Client: The site on GcrE, from Corynebacterium, is a helical surface where oily side chains lie among arginines and glutamates. How does a minibinder cover the oily parts while accommodating the charges?

The target is: MTVTAQPPMPDEPSEDVPSAPDMSIDAEALLLCALLWMNEGTATTRFIVEYLDPKDFYNPAYGRLFAIIAEHLSEGGLVHPATIAGRISQSGTTQPWPGRGYQMFIADIVHLNARPEQAHWYAEQVLATSYRRQFHRMAEVLVHTAEHAPEDALFETLLKHGRSQRAAWKRRTDFAISIRGIDK

The starting binder is: MLTIAETLERALLTVARAIREALEREGETRENVIAYGFLLDLADAVRRAPASDEGIARAFHRVFAIYDEDPDADPRFRRRYERHRRERR

In silico complex, binder last:
């Protein structure tokens, strides 16, 4: 062993591809990294924070961190890893964070190579995958409705869900147009 | 295991079957004719869409937007119903 990092390599997973998403390629983690360094923010980063919703995040812990960032910014706070960690510390720790707690959770995110200028790339991807999940859920709900709802309510219920999902589609597709307008 | 397109098409055709049964019981009301034609068109669009979540979603919303917004929607879906009825005879 010539490297001081660590042995042993035998304890590493034997799979060629990790079974869990690699944090360095996870758009949700990369977006949070970019936003944690925004300070006062730019027109673009502020728009991203206002446009996205914590529910757009598949990972609940990432959604929770996003909500904290958005609330801090809305109160006029500077968004920085230290200020967000301080905000979490002041609110208490009754809700667990993944792994070794919120300090390590934030530290792992901030070590990602993402900058505020890249935030729109990751935000587009977060919205795309959020929409994909919602569309899959709609399909499942429609099957359930078709199997269980009264016959005289089937069509109206289908219209309700389809209209809701059409609004979600428009929200996702309008983001790219809005970002392009800012960057002009 | 069904794909999202197959799952969605199955649900749409199940609702369409309920509408067809209402057409048989109550006659060809305007509402039921348009609803049936719309559901058939929507199911066709989902089935023919590119095999990707994006393509399926785009096809679904295109037909749905016609139903909600196009002033020519009723003639379109009535024609779809009439075509289906002729093909069954």
């Amino acid at each position: 062993m010539t490297v001081t990092a660590q042995p042993p390599m035998p304890d590493e997973p034997s799979e060629d591809v990790p079974s869990a998403p690699d944090m360095s390629i996870d758009a949700e983690a990369l977006l949070l990294c970019a936003l944690l360094w925004m300070n006062e923010g730019t027109a673009t980063t502020r728009f991203i924070v206002e446009y996205l919703d914590p529910k757009d995040f598949y990972n609940p812990a990432y959604g929770r961190l996003f909500a904290i960032i958005a609330e801090h910014l809305s109160e006029g706070g500077l968004v920085h890893p230290a200020t967000i960690a301080g905000r979490i510390s002041q609110s208490g720790t009754t809700q667990p964070w993944p792994g070794r707690g919120y300090q390590m959770f934030i530290a792992d995110i901030v070590h990602l190579n993402a900058r505020p200028e890249q935030a729109h790339w990751y935000a587009e991807q977060v919205l795309a995958t959020s929409y994909r999940r919602q569309f899959h859920r709609m399909a499942e709900v429609l099957v359930h409705t078709a199997e269980h709802a009264p016959e005289d309510a089937l069509f109206e219920t289908l219209l309700k869900h389809g209209r809701s999902q059409r609004a979600a589609w428009k929200r996702r597709t309008d983001f790219a147009i809005s970002i392009r307008g800012i960057d002009k | 295991m069904l794909t999202i397109a197959e799952t969605l098409e199955r649900a749409l055709l199940t609702v369409a079957r309920a509408i067809r049964e209402a057409l048989e019981r109550e006659g060809e009301t305007r509402e039921n004719v348009i609803a049936y034609g719309f559901l058939l068109d929507l199911a066709d669009a989902v089935r023919r869409a590119p095999a990707s979540d994006e393509g399926i979603a785009r096809a679904f919303h295109r037909v749905f937007a016609i139903y909600d917004e196009d002033p020519d929607a009723d003639p379109r879906f009535r024609r779809r119903y009439e075509r289906h009825r002729r093909e069954r005879r």

Consultant: Its first helix runs from target F135 to F155, its second meets F155 and L158, and its third brings aromatic rings and acids to a stretch lined with arginines. The binder has 89 residues, so every higher number belongs to the target. All structures and outcomes here are predictions from a structural model, plausible but untested by measurement.

Client: What happens with I4->V, F64->Y and A65->L?

Consultant: I4 rests against F135, H136 and A139, F64 against L158, L159 and G162, and A65 against R166. The variant ranks far worse than the start, which remains the working design. V4 loses A139, L65 only grazes R166, and Y64 hydrogen-bonds to the L158 backbone. That bond may not repay the cost of burying a hydroxyl.

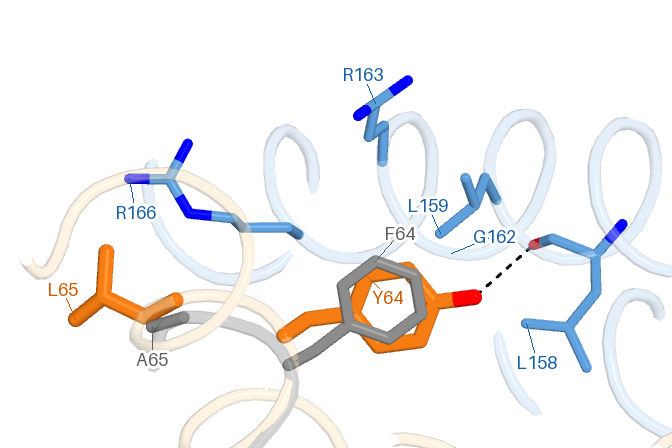
F64->Y and A65->L near target L158, G162 and R166, with old side chains gray, new ones orange and target residues blue. In every panel, a dashed line is a polar contact in that particular model; only those that persist from model to model count as bonds in the text.

Client: And A57->S, R58->D and E69->D?

Consultant: A57 touches Y131, F135 and W169, R58 brushes W169, and E69 forms a salt bridge with R166. Predicted binding is about the same, so nothing is kept. S57 trades W169 for a hydrogen bond to Y131, and D69 keeps its bridge, while binder D53 loses its bridge to R132. Gains and losses may cancel.

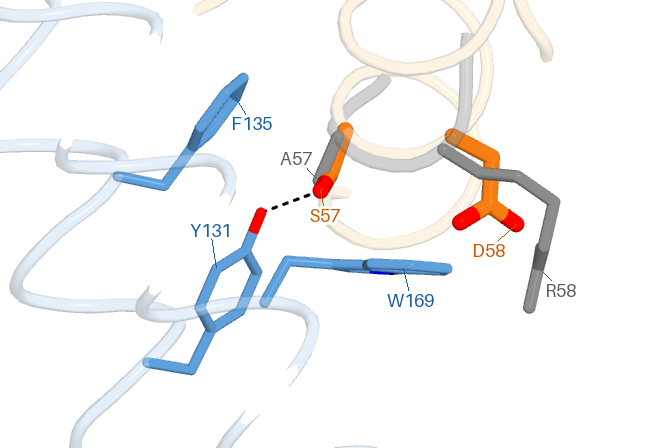
A57->S and R58->D beside target Y131, F135 and W169.

Client: What about R25->W, R58->H and F64->I?

Consultant: R25 and R58 only skim E151 and W169 respectively, while F64 lies over L158, L159 and G162. This variant underperforms badly in silico. W25 and H58 find no lasting partner, and I64 hardly reaches the target. Glycine has no side chain, so G162 probably leaves a hollow that a flat ring covers better than branched isoleucine.

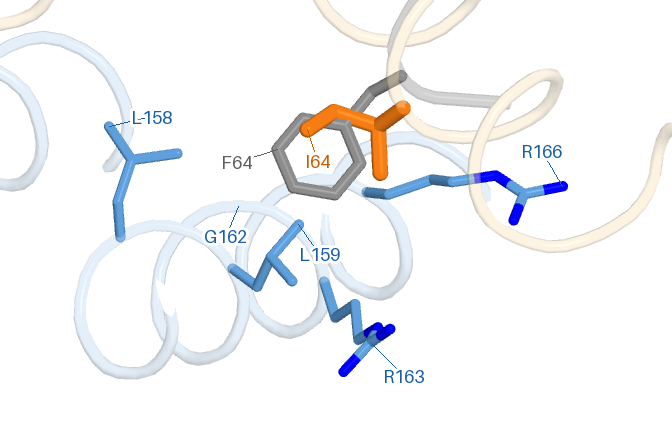
F64->I with target L158, L159 and G162.

Client: How do T14->N, A57->V and E69->D fare?

Consultant: T14 sits on A146, A57 among Y131, F135 and W169, and E69 pairs with R166. The ranking hardly moves, and the working design stays. N14 loosens from A146, but V57 keeps the same aromatic neighbors and D69 the salt bridge, suggesting some tolerance at these positions.

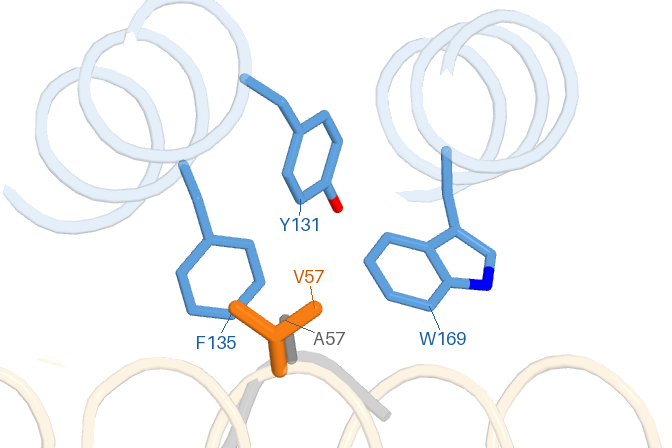
A57->V among target Y131, F135 and W169.

Client: Suppose the changes are A11->V and E69->Y.

Consultant: A11 nestles against L142 and V143, and E69 again starts paired with R166. Predicted binding is weaker. V11 meets A139 and L142, binder V15 and L39 lose L158, and Y69 has no stable contact. Valine may wedge the helices apart, although the missing salt bridge could also be responsible.

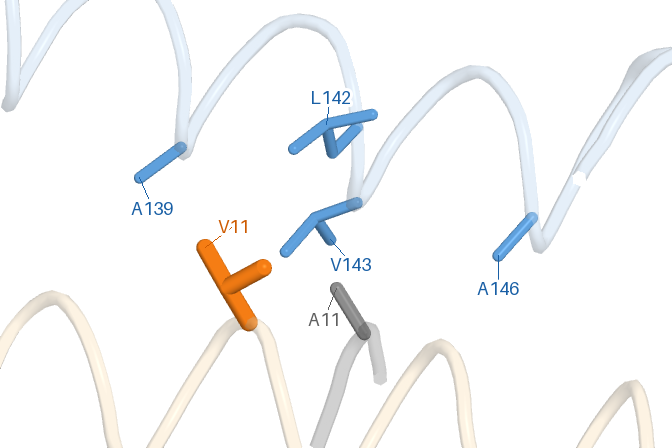
A11->V facing target A139, L142 and V143.

Client: What comes of A57->S, Y67->F and E69->D?

Consultant: Y67 leans on F155 and L159, A57 on Y131, F135 and W169, and E69 on R166. The combination is predicted to stabilize the complex and becomes the working design. S57 hydrogen-bonds to Y131, F67 keeps the tyrosine's partners, and D69 still bridges to R166. Removing a hydroxyl may suit the oily patch around F155. Still, the earlier neutral variant with S57 and D69 also carried R58->D, so F67 cannot take sole credit.

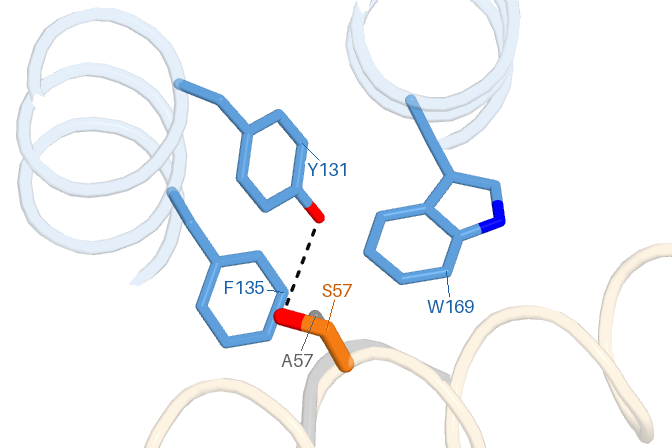
A57->S next to target Y131, F135 and W169.

Client: From there, what do I19->V, F64->M and F67->Y do?

Consultant: I19 touches F155, F64 now covers L159, G162 and R163, and F67 meets F155 and L159. The variant ranks worse. V19 falls short of F155 and M64 loses L159, while Y67 retains its neighbors. Thinner coverage of this hydrophobic patch is the likely cost.

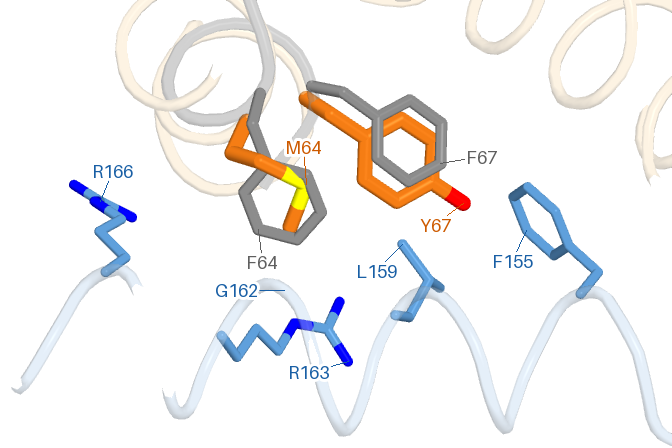
F64->M and F67->Y near target F155, L159 and G162.

Client: And I4->A with E26->Q?

Consultant: I4 spans F135, H136 and A139, whereas E26 has no consistent partner on the target. The pair underperforms in silico. A4 holds only H136, Q26 stays uninvolved, and binder V15 loses F155. Alanine is probably too short, though an indirect effect of Q26 remains possible.

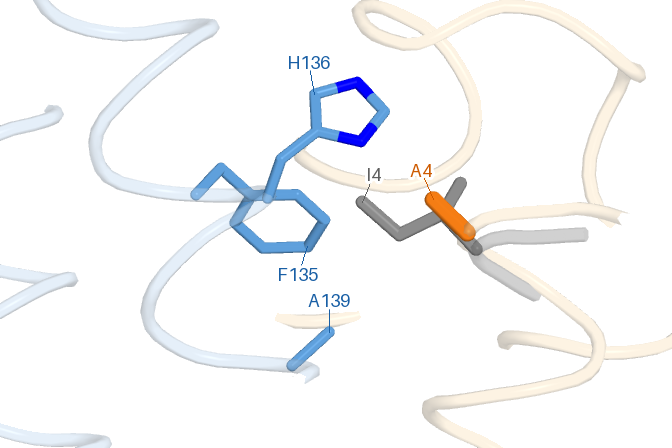
I4->A beside target F135, H136 and A139.

Client: What follows from L12->G, A35->V and F64->L?

Consultant: L12 contacts L158, A35 contacts F155, and F64 lies across L159, G162 and R163. These changes are predicted to destabilize the complex greatly. G12 loses touch, L64 retains only G162, and the binder shifts, though V35 still meets F155. Glycine both removes an oily side chain and tends to loosen helices, which may compound the loss of the ring.

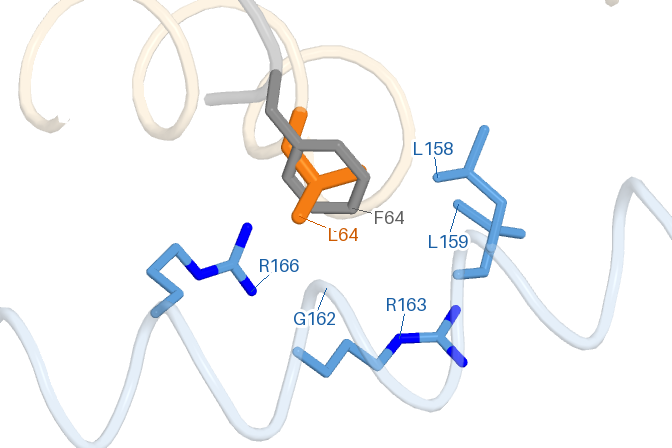
F64->L with target L159, G162 and R163.

Client: How about R10->Q, F60->M and F64->V?

Consultant: R10 only brushes E147 in this working design, F60 sits against F135 and M138, and F64 covers the area around G162. Predicted binding is far weaker. The binder has no reliable placement, so new contacts cannot be read. Removing both rings plausibly takes away much of the third helix's grip.

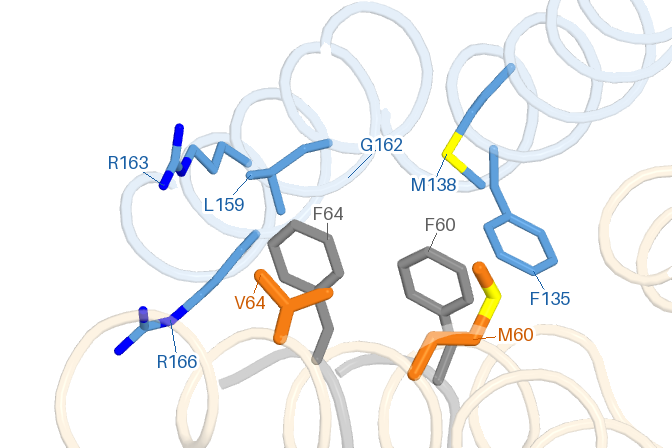
F64->V and F60->M with target F135, M138, L159 and G162.

Client: What do I4->L and E54->D give?

Consultant: I4 touches F135, H136 and A139, while E54 lies against W169 and pairs with R172. This variant outperforms the working design in silico and replaces it. L4 keeps F135 and H136, and D54 bridges to both R132 and R172, as binder D53 gives up its R132 bridge. The shorter acid may fit better between the arginines, and leucine generally favors helices, but their contributions cannot be separated.

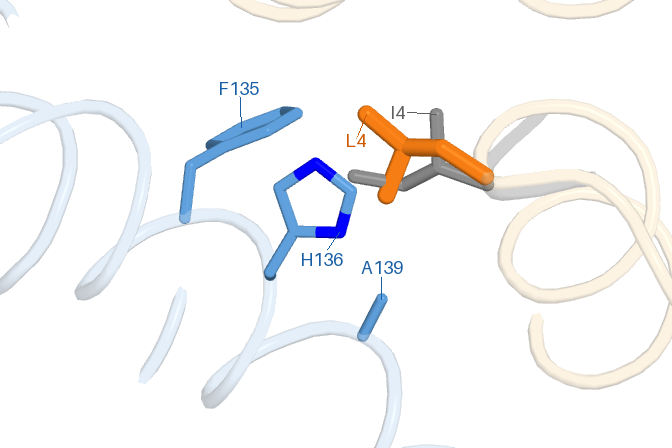
I4->L against target F135, H136 and A139.

Client: And L12->I, I56->F and R58->D?

Consultant: L12 rests on L158, while I56 and R58 make only glancing contact with F135 and W169 respectively. The result ranks far worse. F56 now presses against F135 and D58 stays marginal, but I12 nearly leaves L158 and binder D53 no longer nestles against H136. The added ring may disturb its neighbors, so a new contact need not be a gain.

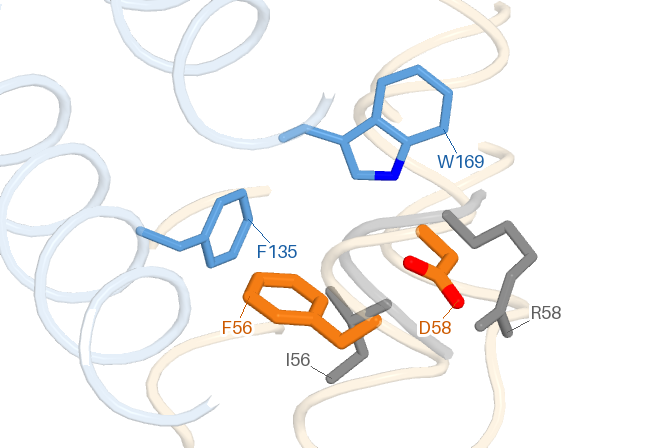
I56->F and R58->D near target F135 and W169.

Client: What is predicted for A11->W, I19->M and F38->M?

Consultant: A11 faces L142 and V143, and both I19 and F38 touch F155. A large destabilization of the complex is predicted, and no dependable binding arrangement emerges. Tryptophan is probably too big for the space alanine occupies, though the methionines might also hold F155 less well.

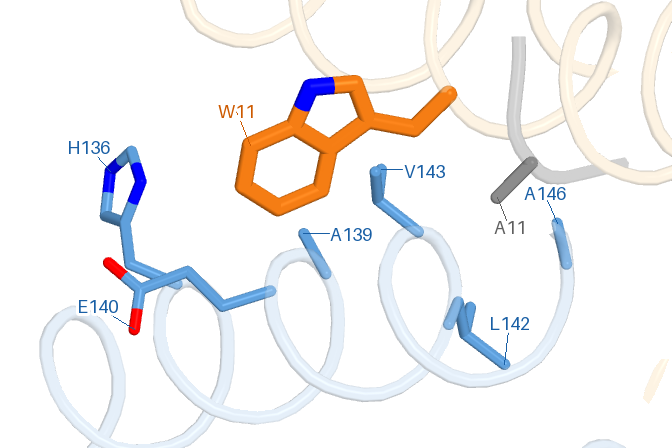
A11->W with target A139, L142, V143 and A146.

Client: Consider L8->D, R10->K and D54->S.

Consultant: L8 lies on F135 and A139, R10 now pairs with E147, and D54 with R132 and R172. The variant underperforms severely in silico, leaving the binder's position uncertain. Aspartate would put a charge against an oily surface, and serine cannot form salt bridges. Either could be costly.

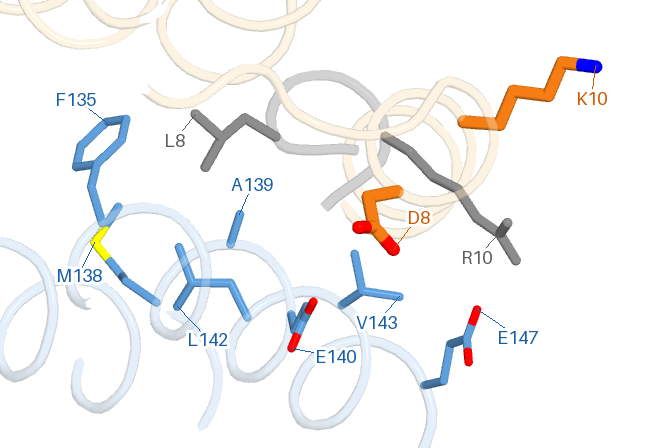
L8->D and R10->K, laid onto the working design's pose, near target F135, A139 and E147.

Client: What about S57->Y, F64->Q and D68->W?

Consultant: S57 hydrogen-bonds to Y131 and touches F135, F64 covers L159, G162 and R163, and D68 bridges to R163 and R166. Predicted binding is much weaker. Y57 reaches R132 and W169 as well, and W68 spreads from L159 to R166, but that hydrogen bond and those bridges vanish, and Q64 makes only faint contact. Extra bulk apparently cannot replace matched chemistry.

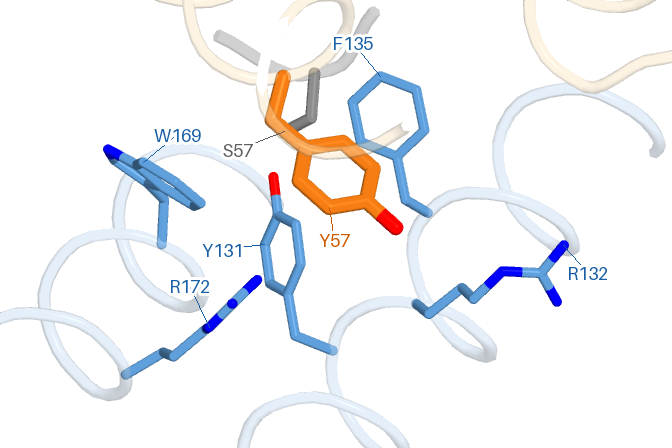
S57->Y among target Y131, R132, F135 and W169.

Client: How does L8->V with D54->N compare?

Consultant: L8 contacts F135 and A139, and D54 links R132 and R172. This ranks far worse than the working design. V8 loses F135, and N54 offers just a hydrogen bond to R172. Although both changes look conservative, reach at position 8, charge at position 54, or both seem to matter.

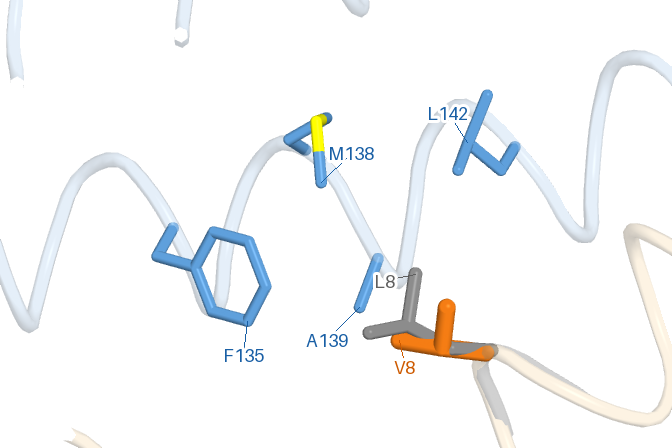
L8->V beside target F135, M138, A139 and L142.

Client: Which design comes out best overall?

Consultant: The one carrying I4->L, E54->D, A57->S, Y67->F and E69->D. It ranks far better than the start, and its interface is predicted with confidence.

Its sequence is: MLTLAETLERALLTVARAIREALEREGETRENVIAYGFLLDLADAVRRAPASDDGISRAFHRVFAIFDDDPDADPRFRRRYERHRRERR

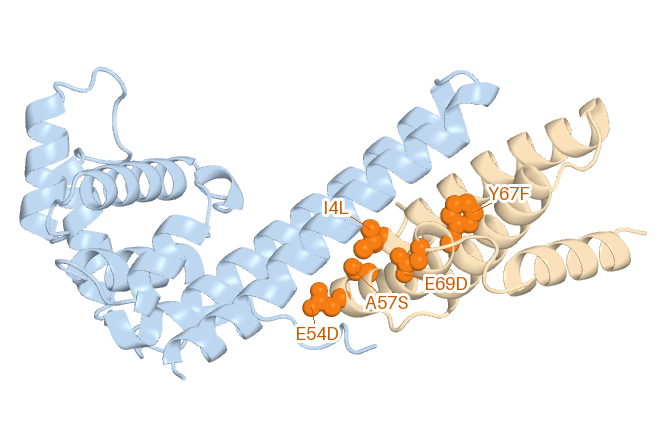
The whole final complex, with the target pale blue, the binder pale orange and side chains that differ from the start as orange spheres.

Client: So what does this target want from a binder?

Consultant: The predictions favor a close-fitting hydrophobic core with complementary charges around it, though grouped changes make each preference an inference. L4, L8 and F60 cover target F135, while L12, V15, I19, F38, L39 and F67 cover the patch formed by F155, L158 and L159. Phenylalanine is favored at position 64, over G162, since every variant replacing it ranks worse. Position 11 appears to need a small side chain, and serine at 57 suits Y131.

Around that core, the predictions favor acids facing the target's arginines: D54 toward R132 and R172, D68 toward R163 and R166, and D69 toward R166. They argue against neutralizing those acids, shortening the core's oily side chains, placing a charge at position 8, or crowding positions 11, 56 and 57 with large rings.